Side-chain swaps in an antibody Fv against the small subunit of N,N-dimethylformamidase

The starting design is an antibody Fv that rests on its target, the small subunit of a Burkholderiales N,N-dimethylformamidase, mainly through CDR-H2 and CDR-L3. All structures and binding outcomes here are computed, and none comes from an experiment.

Target sequence: MYEIQPEDAELLKHFRTTTTKNRPLKLNRLLNRLRMEPMAGKQVIVCTKPYSEYAIGRLGEGRGDPVELAPQRYAKLADAQWALLKIRWAIHSPYPWPSDLD

Starting design: VH: QVQLQQSGPRLVRPSQTLSLTCAISGDSDKGKVYDDSWIRQSPSRGLEWLGRTRYIVVLWNDYAVSVKSRITVNPDTSRNQFTLQLNSVTPEDTALYYCARGGRVTRRYSGPFAYWGQGTLVTVSS VL: QSALTQPASVSGSPGQSITISCTGTSSDVIDFKYLSWYQQHPDKAPKVLLYEVSKRPSGVSSRFSGSKSGNTASLTISGLQAEDQADYHCSSQETSFRRVFGGGTKLTVL

Co-folded model of the target and the binder:
């Protein structure tokens, strides 16, 4: 399993300015590491109103369990994606979120 | 250096709400995700984890199945505290109540409970 | 009742080794990779003894060791001493959502 390095924090600034097709390889490696979770409880973005409202959800423990939503709501998909990145960094990284990115 | 200090009533009547507060001092690393939990202990059931709150950009609360319909755990970040509310109590809720803090170990698993409050013996009786 | 089962009591004499077991109903409910052990003396809060099955926090004697096999974790105390007389609790996590404790084991040093 890739071990997150202090230098990886410098890659986070490129998240909002790149797409899956043009991201640096090192950023993709970091993002893949940050997604490595069991399916039970895995955090996802849920569209709560088409094109206008999104939330952070988590998958249930078993088949048929509903997705549980956190209370926060986002108007833009990109903002929900940014929040999810922050959550995953906080969970998987021993390093603080860079203050200059907020 | 992290210390957990509990407060709340020691006697609660059946059908009422049990409310306890856990105050955290000695400030921990703000970049880490903590598991702030309530745990109770009785002779018949031993240690019983009740629920937790974790605030990681968004708020997640998790509760034991046995109390999920009656329990709320709320953070109060302005006072560096978190609370337990357990509704509709019965004598079976009589126990020594602890708050405890666990850190992260890897991924999304919480670490062991390294910090515990002093305990509050709550009696539920008429 | 608890998803983790421990014997109610065990006993041993000073100098002996004893083992306390913690058995789960199945590995798809209990994540034994993150099983912890707590020691609790009378009128005190529990104290972490082992985490991640066998890792010892700083300050915990090497007389305490842990292992797992299948759905059973074991705490072994070697060179038993009077101060080891306490309650011992195992704990783990249910598929990352909820925490669980075993029923506890009272260790008597005779």
């Amino acid at each position: 399993m890739y071990e997150i390095q202090p230098e990886d924090a410098e890659l986070l600034k490129h998240f909002r300015t790149t797409t899956t097709k043009n991201r640096p390889l090192k950023l993709n490696r970091l993002l893949n590491r940050l997604r490595m979770e069991p399916m039970a409880g895995k955090q996802v973005i849920v569209c709560t109103k088409p094109y206008s409202e999104y939330a952070i959800g988590r998958l249930g423990e078993g088949r048929g369990d509903p997705v549980e939503l956190a209370p926060q709501r986002y108007a833009k998909l990109a903002d929900a994606q940014w929040a999810l990145l922050k959550i995953r960094w906080a969970i998987h990284s021993p390093y603080p979120w860079p203050s200059d990115l907020d | 250096q992290v210390q957990l200090q509990q407060s709340g009533p020691r006697l609660v009547r059946p059908s009422q709400t049990l409310s306890l507060t856990c105050a955290i001092s000695g400030d921990s690393d703000k970049g880490k995700v903590y598991d702030d939990s309530w745990i109770r202990q009785s002779p018949s059931r031993g240690l019983e984890w009740l629920g937790r709150t974790r605030y990681i950009v968004v708020l997640w609360n998790d509760y034991a199945v046995s109390v999920k319909s009656r329990i709320t755990v709320n953070p109060d970040t302005s006072r560096n505290q978190f609370t337990l509310q357990l509704n509709s109590v019965t004598p079976e809720d009589t126990a020594l109540y602890y708050c405890a803090r666990g850190g992260r170990v890897t991924r999304r698993y919480s670490g062991p409970f390294a910090y515990w409050g002093q305990g509050t013996l709550v009696t539920v009786s008429s | 009742q608890s998803a983790l089962t421990q014997p109610a009591s065990v006993s041993g004499s000073p100098g002996q080794s004893i083992t306390i077991s913690c058995t789960g109903t199945s590995s798809d409910v209990i994540d034994f990779k993150y099983l912890s052990w707590y020691q609790q003396h009378p009128d005190k809060a529990p104290k972490v003894l082992l985490y991640e099955v066998s890792k010892r926090p700083s300050g915990v004697s090497s007389r305490f060791s842990g292992s797992k096999s299948g759905n059973t974790a074991s705490l072994t105390i070697s060179g038993l001493q009077a101060e080891d007389q306490a309650d011992y609790h195992c704990s783990s996590q249910e598929t990352s959502f909820r925490r669980v404790f075993g029923g506890g084991t009272k260790l008597t040093v005779l």

Binder residues are marked HC (heavy chain) or LC (light chain), and unmarked residues are the target's. Numbering runs sequentially along each chain, without an antibody scheme.

HC I56, HC V57 and HC V58 gather around I87 on a target helix. HC W60 lies across the neighbouring strands and loop and hydrogen-bonds to Q43. Target R58 makes a hydrogen bond with the HC N61 backbone and a salt bridge with HC D62, but also sits near the like-charged HC R54. HC R104 reaches I91, while LC F97 covers the surface around G41 and LC R98 pairs with E61.

(1) The first mutant combines HC V58→W, HC L59→Y and LC E94→R. The valine sits against target I56, A70, Q72 and I87, the leucine grazes A70 to Q72, and the glutamate has no stable partner. Predicted affinity falls, so the start remains the working design. The tryptophan trades Q72 for P71, the other new residues make no lasting contact, and HC V57 and HC W60 lose some packing. The large ring may crowd its neighbours.

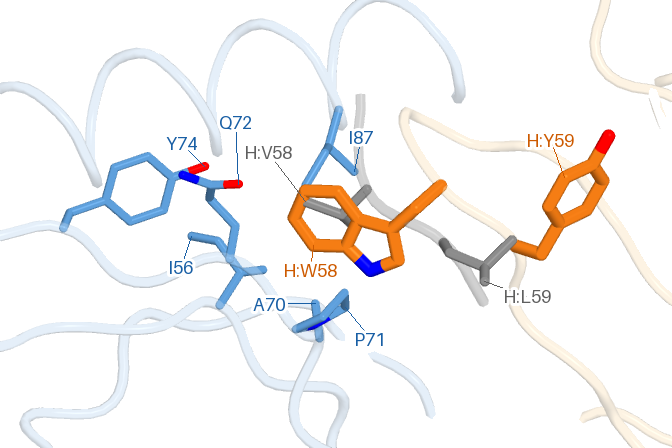
HC V58→W and HC L59→Y by target I56, P71 and I87, with old side chains gray, new ones orange and target residues blue. These views use one predicted model apiece and draw its polar contacts as dashes; some don't hold up in repeat predictions, and the text doesn't count them.

(2) HC V33→M and HC L59→W alter residues that skim A90 and A70 to Q72, respectively, while HC R104→H replaces an arginine bonded to the I91 backbone. Predicted affinity decreases. The methionine and tryptophan stay peripheral, and the histidine lets go of I91. Although HC K68 gains a salt bridge to E68, HC I56 and HC V58 lose I87, suggesting a looser hold on the helix.

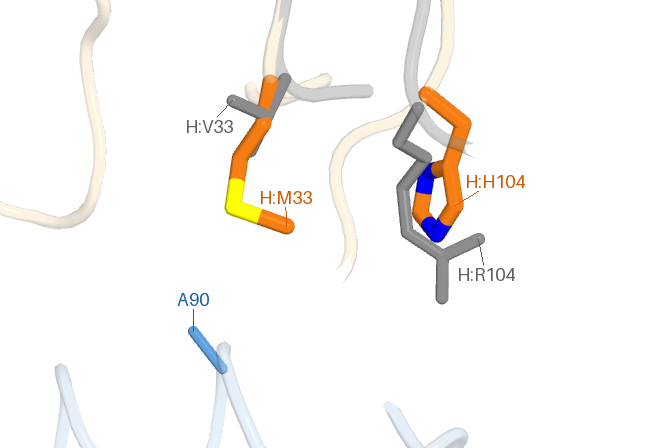
HC R104→H and HC V33→M near target A90, with the old binder laid onto the new pose.

(3) HC V58→I enlarges the valine beside target I56 and I87, and HC W60→M removes the ring spanning Q43, G57, R58 and E68 to A70. Predicted affinity falls sharply. No reliable binding geometry emerges, so new contacts cannot be read. Loss of the broad indole and its hydrogen bond is a plausible cause, though either swap could contribute.

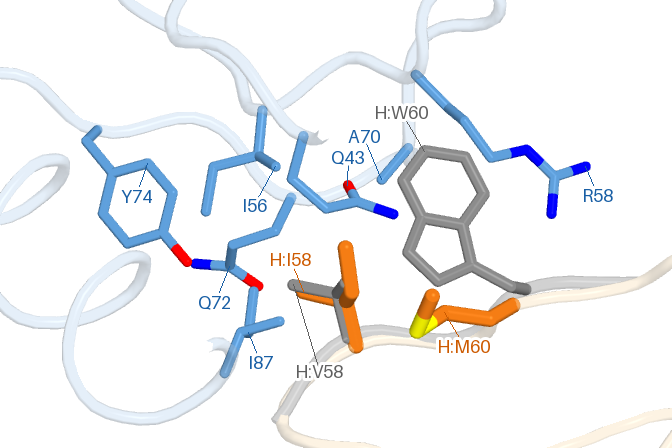
HC V58→I and HC W60→M among target Q43, I56, R58 and I87.

(4) Two valines change in HC V33→L and HC V58→Y, the former brushing A90 and the latter nestled among I56, A70, Q72 and I87. The pair is predicted to be severely damaging. The Fv's placement becomes uncertain, perhaps because tyrosine overfills a space suited to valine.

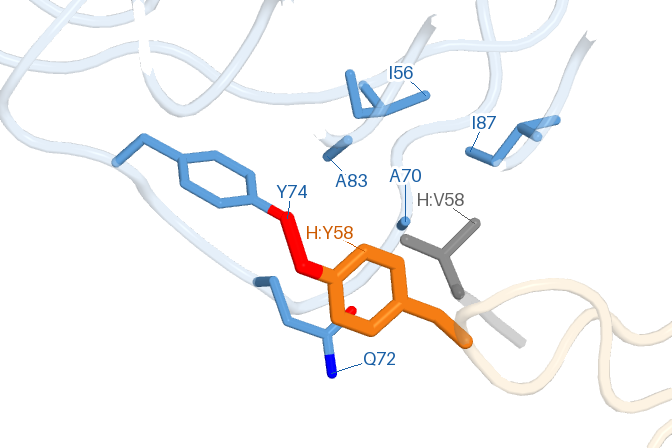
HC V58→Y beside target I56, Y74 and I87.

(5) HC V58→Q puts an amide in the same site, and LC T95→R replaces a threonine at the fringe of E61. A large decrease in predicted affinity follows, and the complex is poorly defined. Glutamine may be too long and polar to sit between the target's isoleucines.

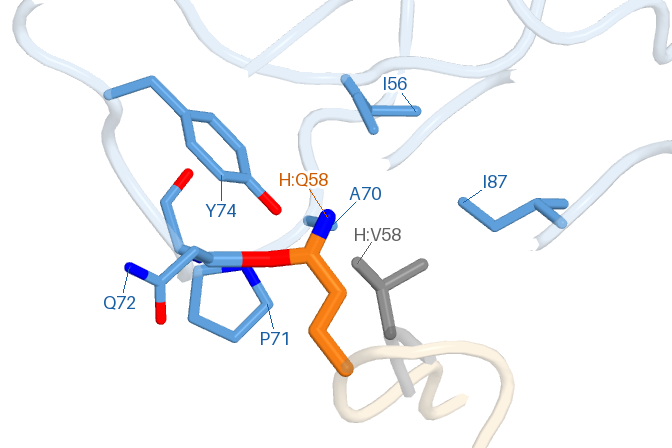
HC V58→Q with target I56, A70, Q72 and I87.

(6) HC V58→M, again at the contact with I56 and I87, accompanies HC R107→Y and LC T95→K. The arginine only brushes M1, E37 and I91, as the threonine does E61. Predicted affinity falls steeply, leaving no trustworthy arrangement to inspect. If methionine is responsible, hydrophobicity alone cannot replace valine's shape.

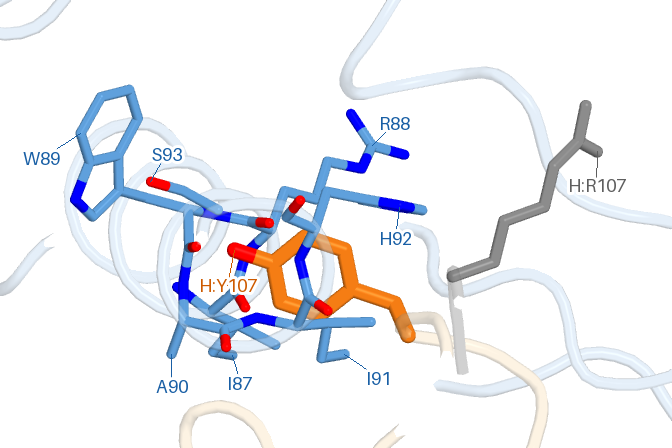
HC R107→Y near target I87 to S93, with the mutant laid onto the earlier design's pose.

(7) This mutant carries HC V57→I, HC V58→T and HC R108→H. HC V57 rests on A83, K86 and I87, its neighbour shares I87, and the arginine skims A40, G41 and I91. The combination is predicted to be highly damaging, and its docking is unresolved. Threonine resembles valine in shape, so its hydroxyl may be costly to bury, but the other swaps cannot be excluded.

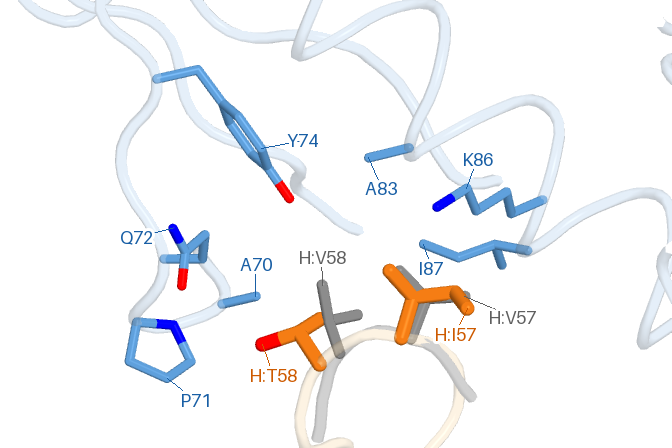
HC V58→T and HC V57→I against target A70, A83, K86 and I87.

(8) HC R107→L replaces the arginine loosely associated with M1, E37 and I91, and LC F97→Y adds a hydroxyl to the ring covering G41, R58, G60 and E61. The swaps are predicted to be tolerated, with little net change, and are not kept. Leucine settles against Q43 and I91, whereas tyrosine merely grazes G41, and HC W60 exchanges E68 and L69 for I56. Gains and losses may cancel.

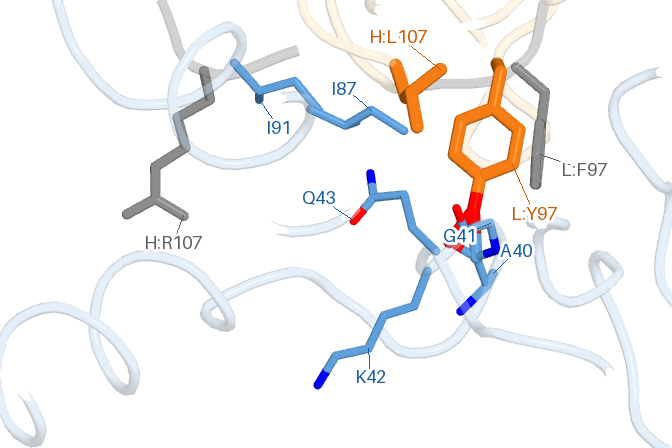
HC R107→L and LC F97→Y near target G41, Q43 and I91, with the old binder laid onto the new pose.

(9) HC W60→M, which removes the ring bonded to Q43, is now paired with LC E94→K, at a position without lasting target contact. Predicted affinity decreases greatly, and no dependable pose is found. Since HC V58 is intact this time, suspicion falls more firmly on the missing tryptophan.

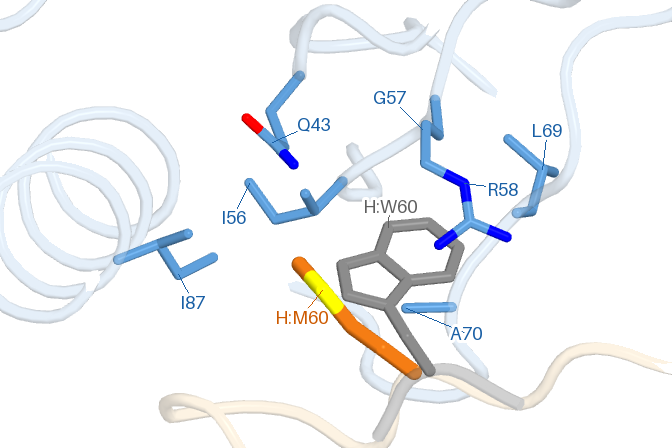
HC W60→M over target Q43, G57, R58 and A70.

(10) HC W60→Y offers a smaller aromatic ring to the surface around Q43 and R58, while HC R104→L removes the side chain bonded to the I91 backbone. The fall in predicted affinity is large. The binding mode is uncertain, possibly because separate anchors are disturbed at once.

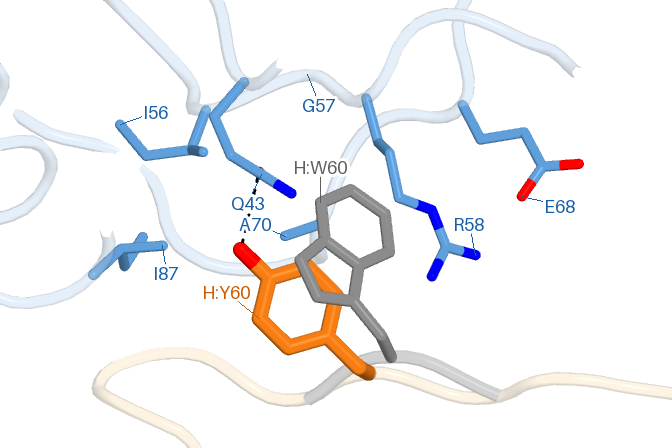
HC W60→Y beside target Q43, R58 and E68.

(11) The same HC W60→Y swap at Q43 comes with HC R107→T, at the margin of M1, E37 and I91. Predicted affinity decreases. Tyrosine meets R58 and I87 without bonding to Q43, threonine rests on I91, and LC F97 loses E61. A smaller ring apparently cannot reproduce the indole's coverage.

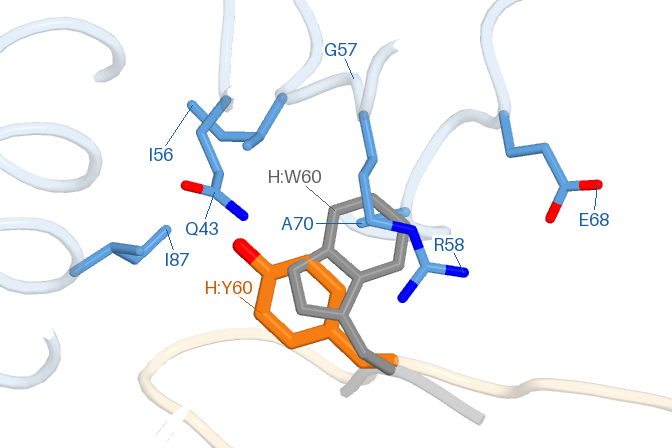
HC W60→Y with target Q43, R58 and I87.

(12) HC N61→D and HC Y109→D introduce acids. The asparagine bonds to R58 through its backbone, and the tyrosine has no persistent partner. Together they are predicted to be very damaging. No credible complex is available to explain this, though repulsion from target E61 and E68 is possible.

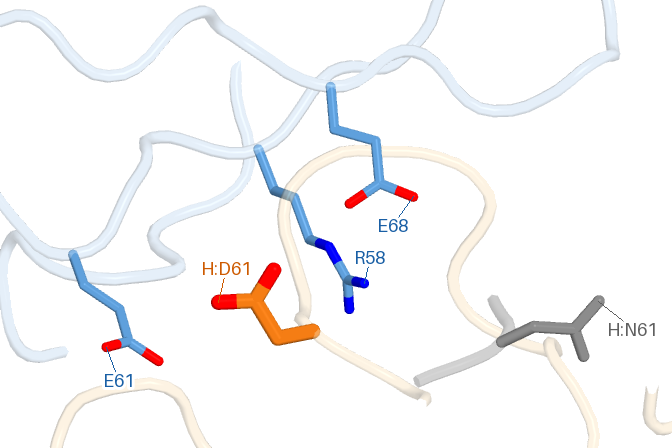
HC N61→D near target R58, E61 and E68, with the mutant laid onto the earlier design's pose.

(13) HC V58→P replaces the valine against I56, A70, Q72 and I87, and HC R107→S shortens the arginine skirting M1, E37 and I91. Predicted affinity falls. The Fv shifts, with proline disengaged and HC V57 losing A83 and K86, while serine bonds to R33 and lies against H92. Proline may distort CDR-H2 more than the new contacts can offset.

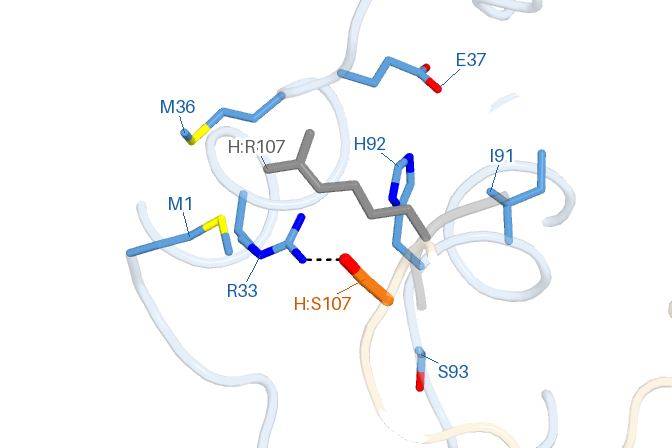
HC R107→S among target R33, I91 and H92.

(14) HC R104→Y changes the hydrogen-bond partner of I91, HC R108→K a residue brushing A40, G41 and I91, and LC T95→R one brushing E61. The set is predicted to be damaging. Lysine forms a salt bridge with E61 and the new arginine with D65, yet tyrosine keeps only the packing on I91, and LC F97 loses E61. Exposed charge pairs may repay little of what is lost.

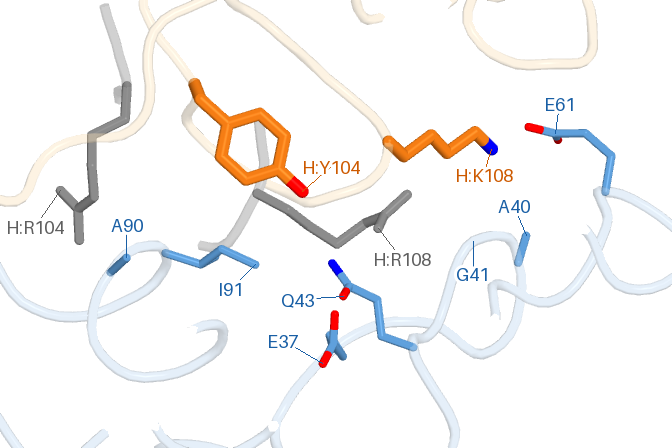
HC R104→Y and HC R108→K near target G41, E61 and I91.

(15) HC G31→S, HC R108→Y and LC S96→P all lie at the periphery. The glycine has no stable contact, the arginine skims A40, G41 and I91, and the serine grazes A40. Predicted affinity rises, and all three swaps enter the working design. Tyrosine lies against E37 and hydrogen-bonds to it, HC S31 reaches target P96, and proline still only grazes A40. HC R104 gains P94, LC T95 closes on E61, and HC R54 no longer crowds R58. Better edge packing and less repulsion may both help, but no swap is isolated.

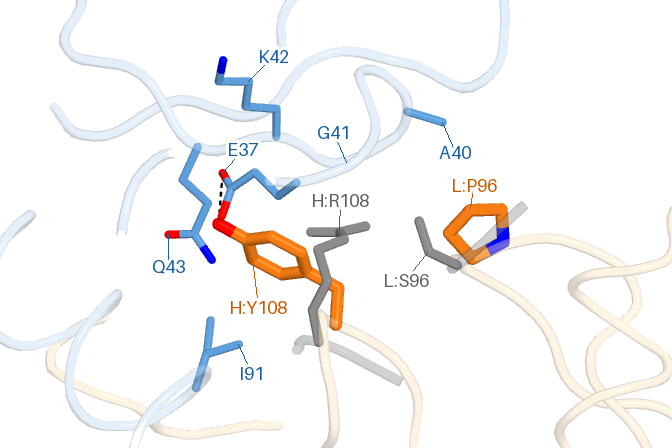
HC R108→Y and LC S96→P beside target E37, A40 and G41.

(16) On this background, HC S31→L, HC R107→I and LC F97→N replace a serine touching target P96, an arginine now bonded to the M36 backbone, and the ring over G41, R58, G60 and E61. Predicted affinity decreases. Leucine finds no steady partner, and isoleucine and asparagine make only glancing contacts. HC R104 gains A90 but loses P94, which probably does little to compensate.

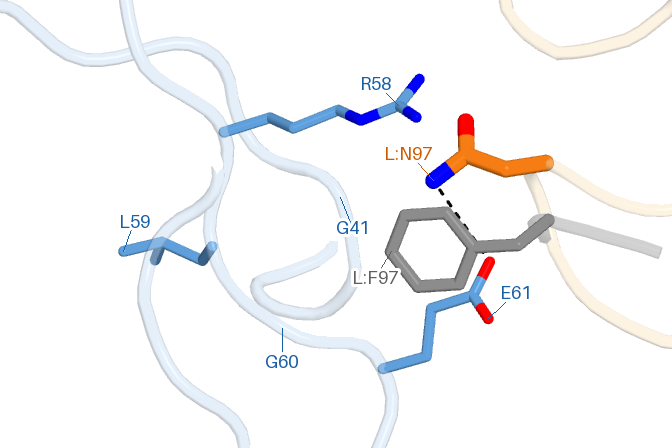
LC F97→N facing target G41, R58, G60 and E61.

(17) LC T95→H changes the threonine now resting on E61, and LC F97→E replaces the ring spanning G41, R58, G60 and E61. The result is a fall in predicted affinity. Histidine adds a hydrogen bond to E61, but glutamate retains only R58, and heavy-chain contacts with target S93, P94 and P96 disappear. This glycine-rich patch seems to suit a flat, nonpolar ring.

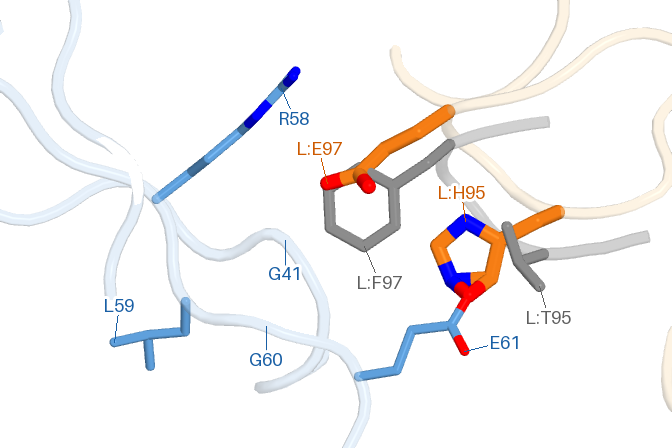
LC F97→E and LC T95→H by target G41, R58 and E61.

(18) HC I56→V trims a residue pressed against I87 and I91, and HC V105→G removes a side chain that skims I91. Predicted affinity increases, and both swaps are kept. Valine only brushes I87 and A90, glycine has no lasting partner, and contacts with target S93, P94 and P96 are lost here too. The contacts do not explain the gain, although smaller residues might let the loops settle with less strain.

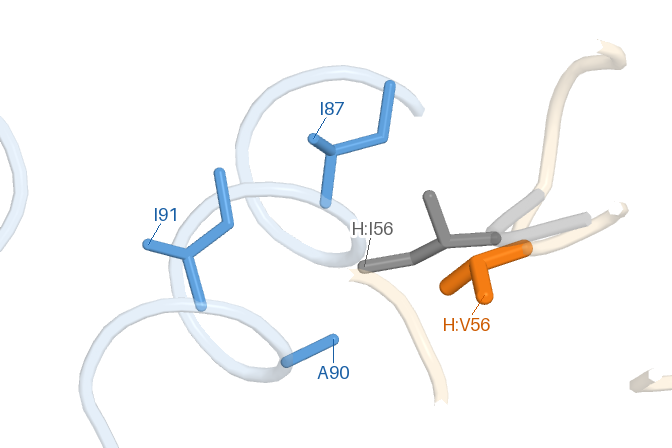
HC I56→V next to target I87, A90 and I91.

This last mutant is the best overall, with predicted affinity far above the start and a confidently modelled interface. It carries HC G31→S, HC I56→V, HC V105→G, HC R108→Y and LC S96→P.

Final design: VH: QVQLQQSGPRLVRPSQTLSLTCAISGDSDKSKVYDDSWIRQSPSRGLEWLGRTRYVVVLWNDYAVSVKSRITVNPDTSRNQFTLQLNSVTPEDTALYYCARGGRGTRYYSGPFAYWGQGTLVTVSS VL: QSALTQPASVSGSPGQSITISCTGTSSDVIDFKYLSWYQQHPDKAPKVLLYEVSKRPSGVSSRFSGSKSGNTASLTISGLQAEDQADYHCSSQETPFRRVFGGGTKLTVL

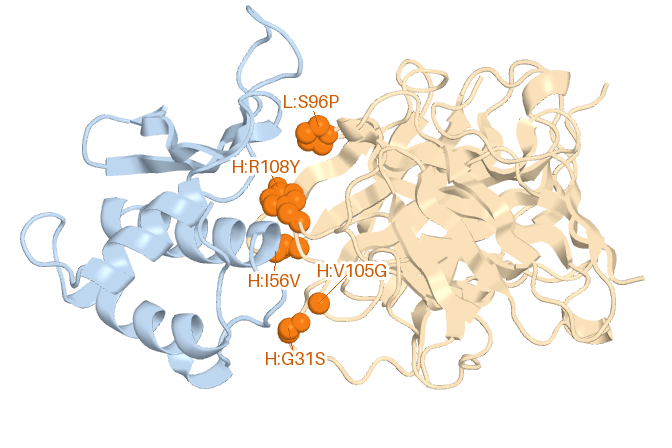
The whole final complex, with the target pale blue, the binder pale orange and side chains that differ from the start as orange spheres.

The predictions favor a preserved CDR-H2 core. HC V57 supplies a small hydrophobic side chain to A83, K86 and I87, and HC V58 fits among I56, A70, Q72 and I87. HC W60 provides a broad ring and a hydrogen bond to Q43. Every mutant altering HC V58 or HC W60 lowers predicted affinity, although each includes other swaps. In the final model, HC L59 also rests on P71 and makes a backbone hydrogen bond with Q72, while HC Y109 covers A90.

Around this core, the models favor the HC N61 backbone and acidic HC D62 at target R58, basic LC R98 at E61, and the nonpolar ring of LC F97 over G41 and G60. They disfavor larger, polar or proline replacements for HC V58, smaller ones for HC W60, asparagine or glutamate for LC F97, and acids at HC N61 and HC Y109 together. New salt bridges do not by themselves ensure a predicted gain. The favorable changes come in groups at the edges of the interface, and they leave its central side chains in place.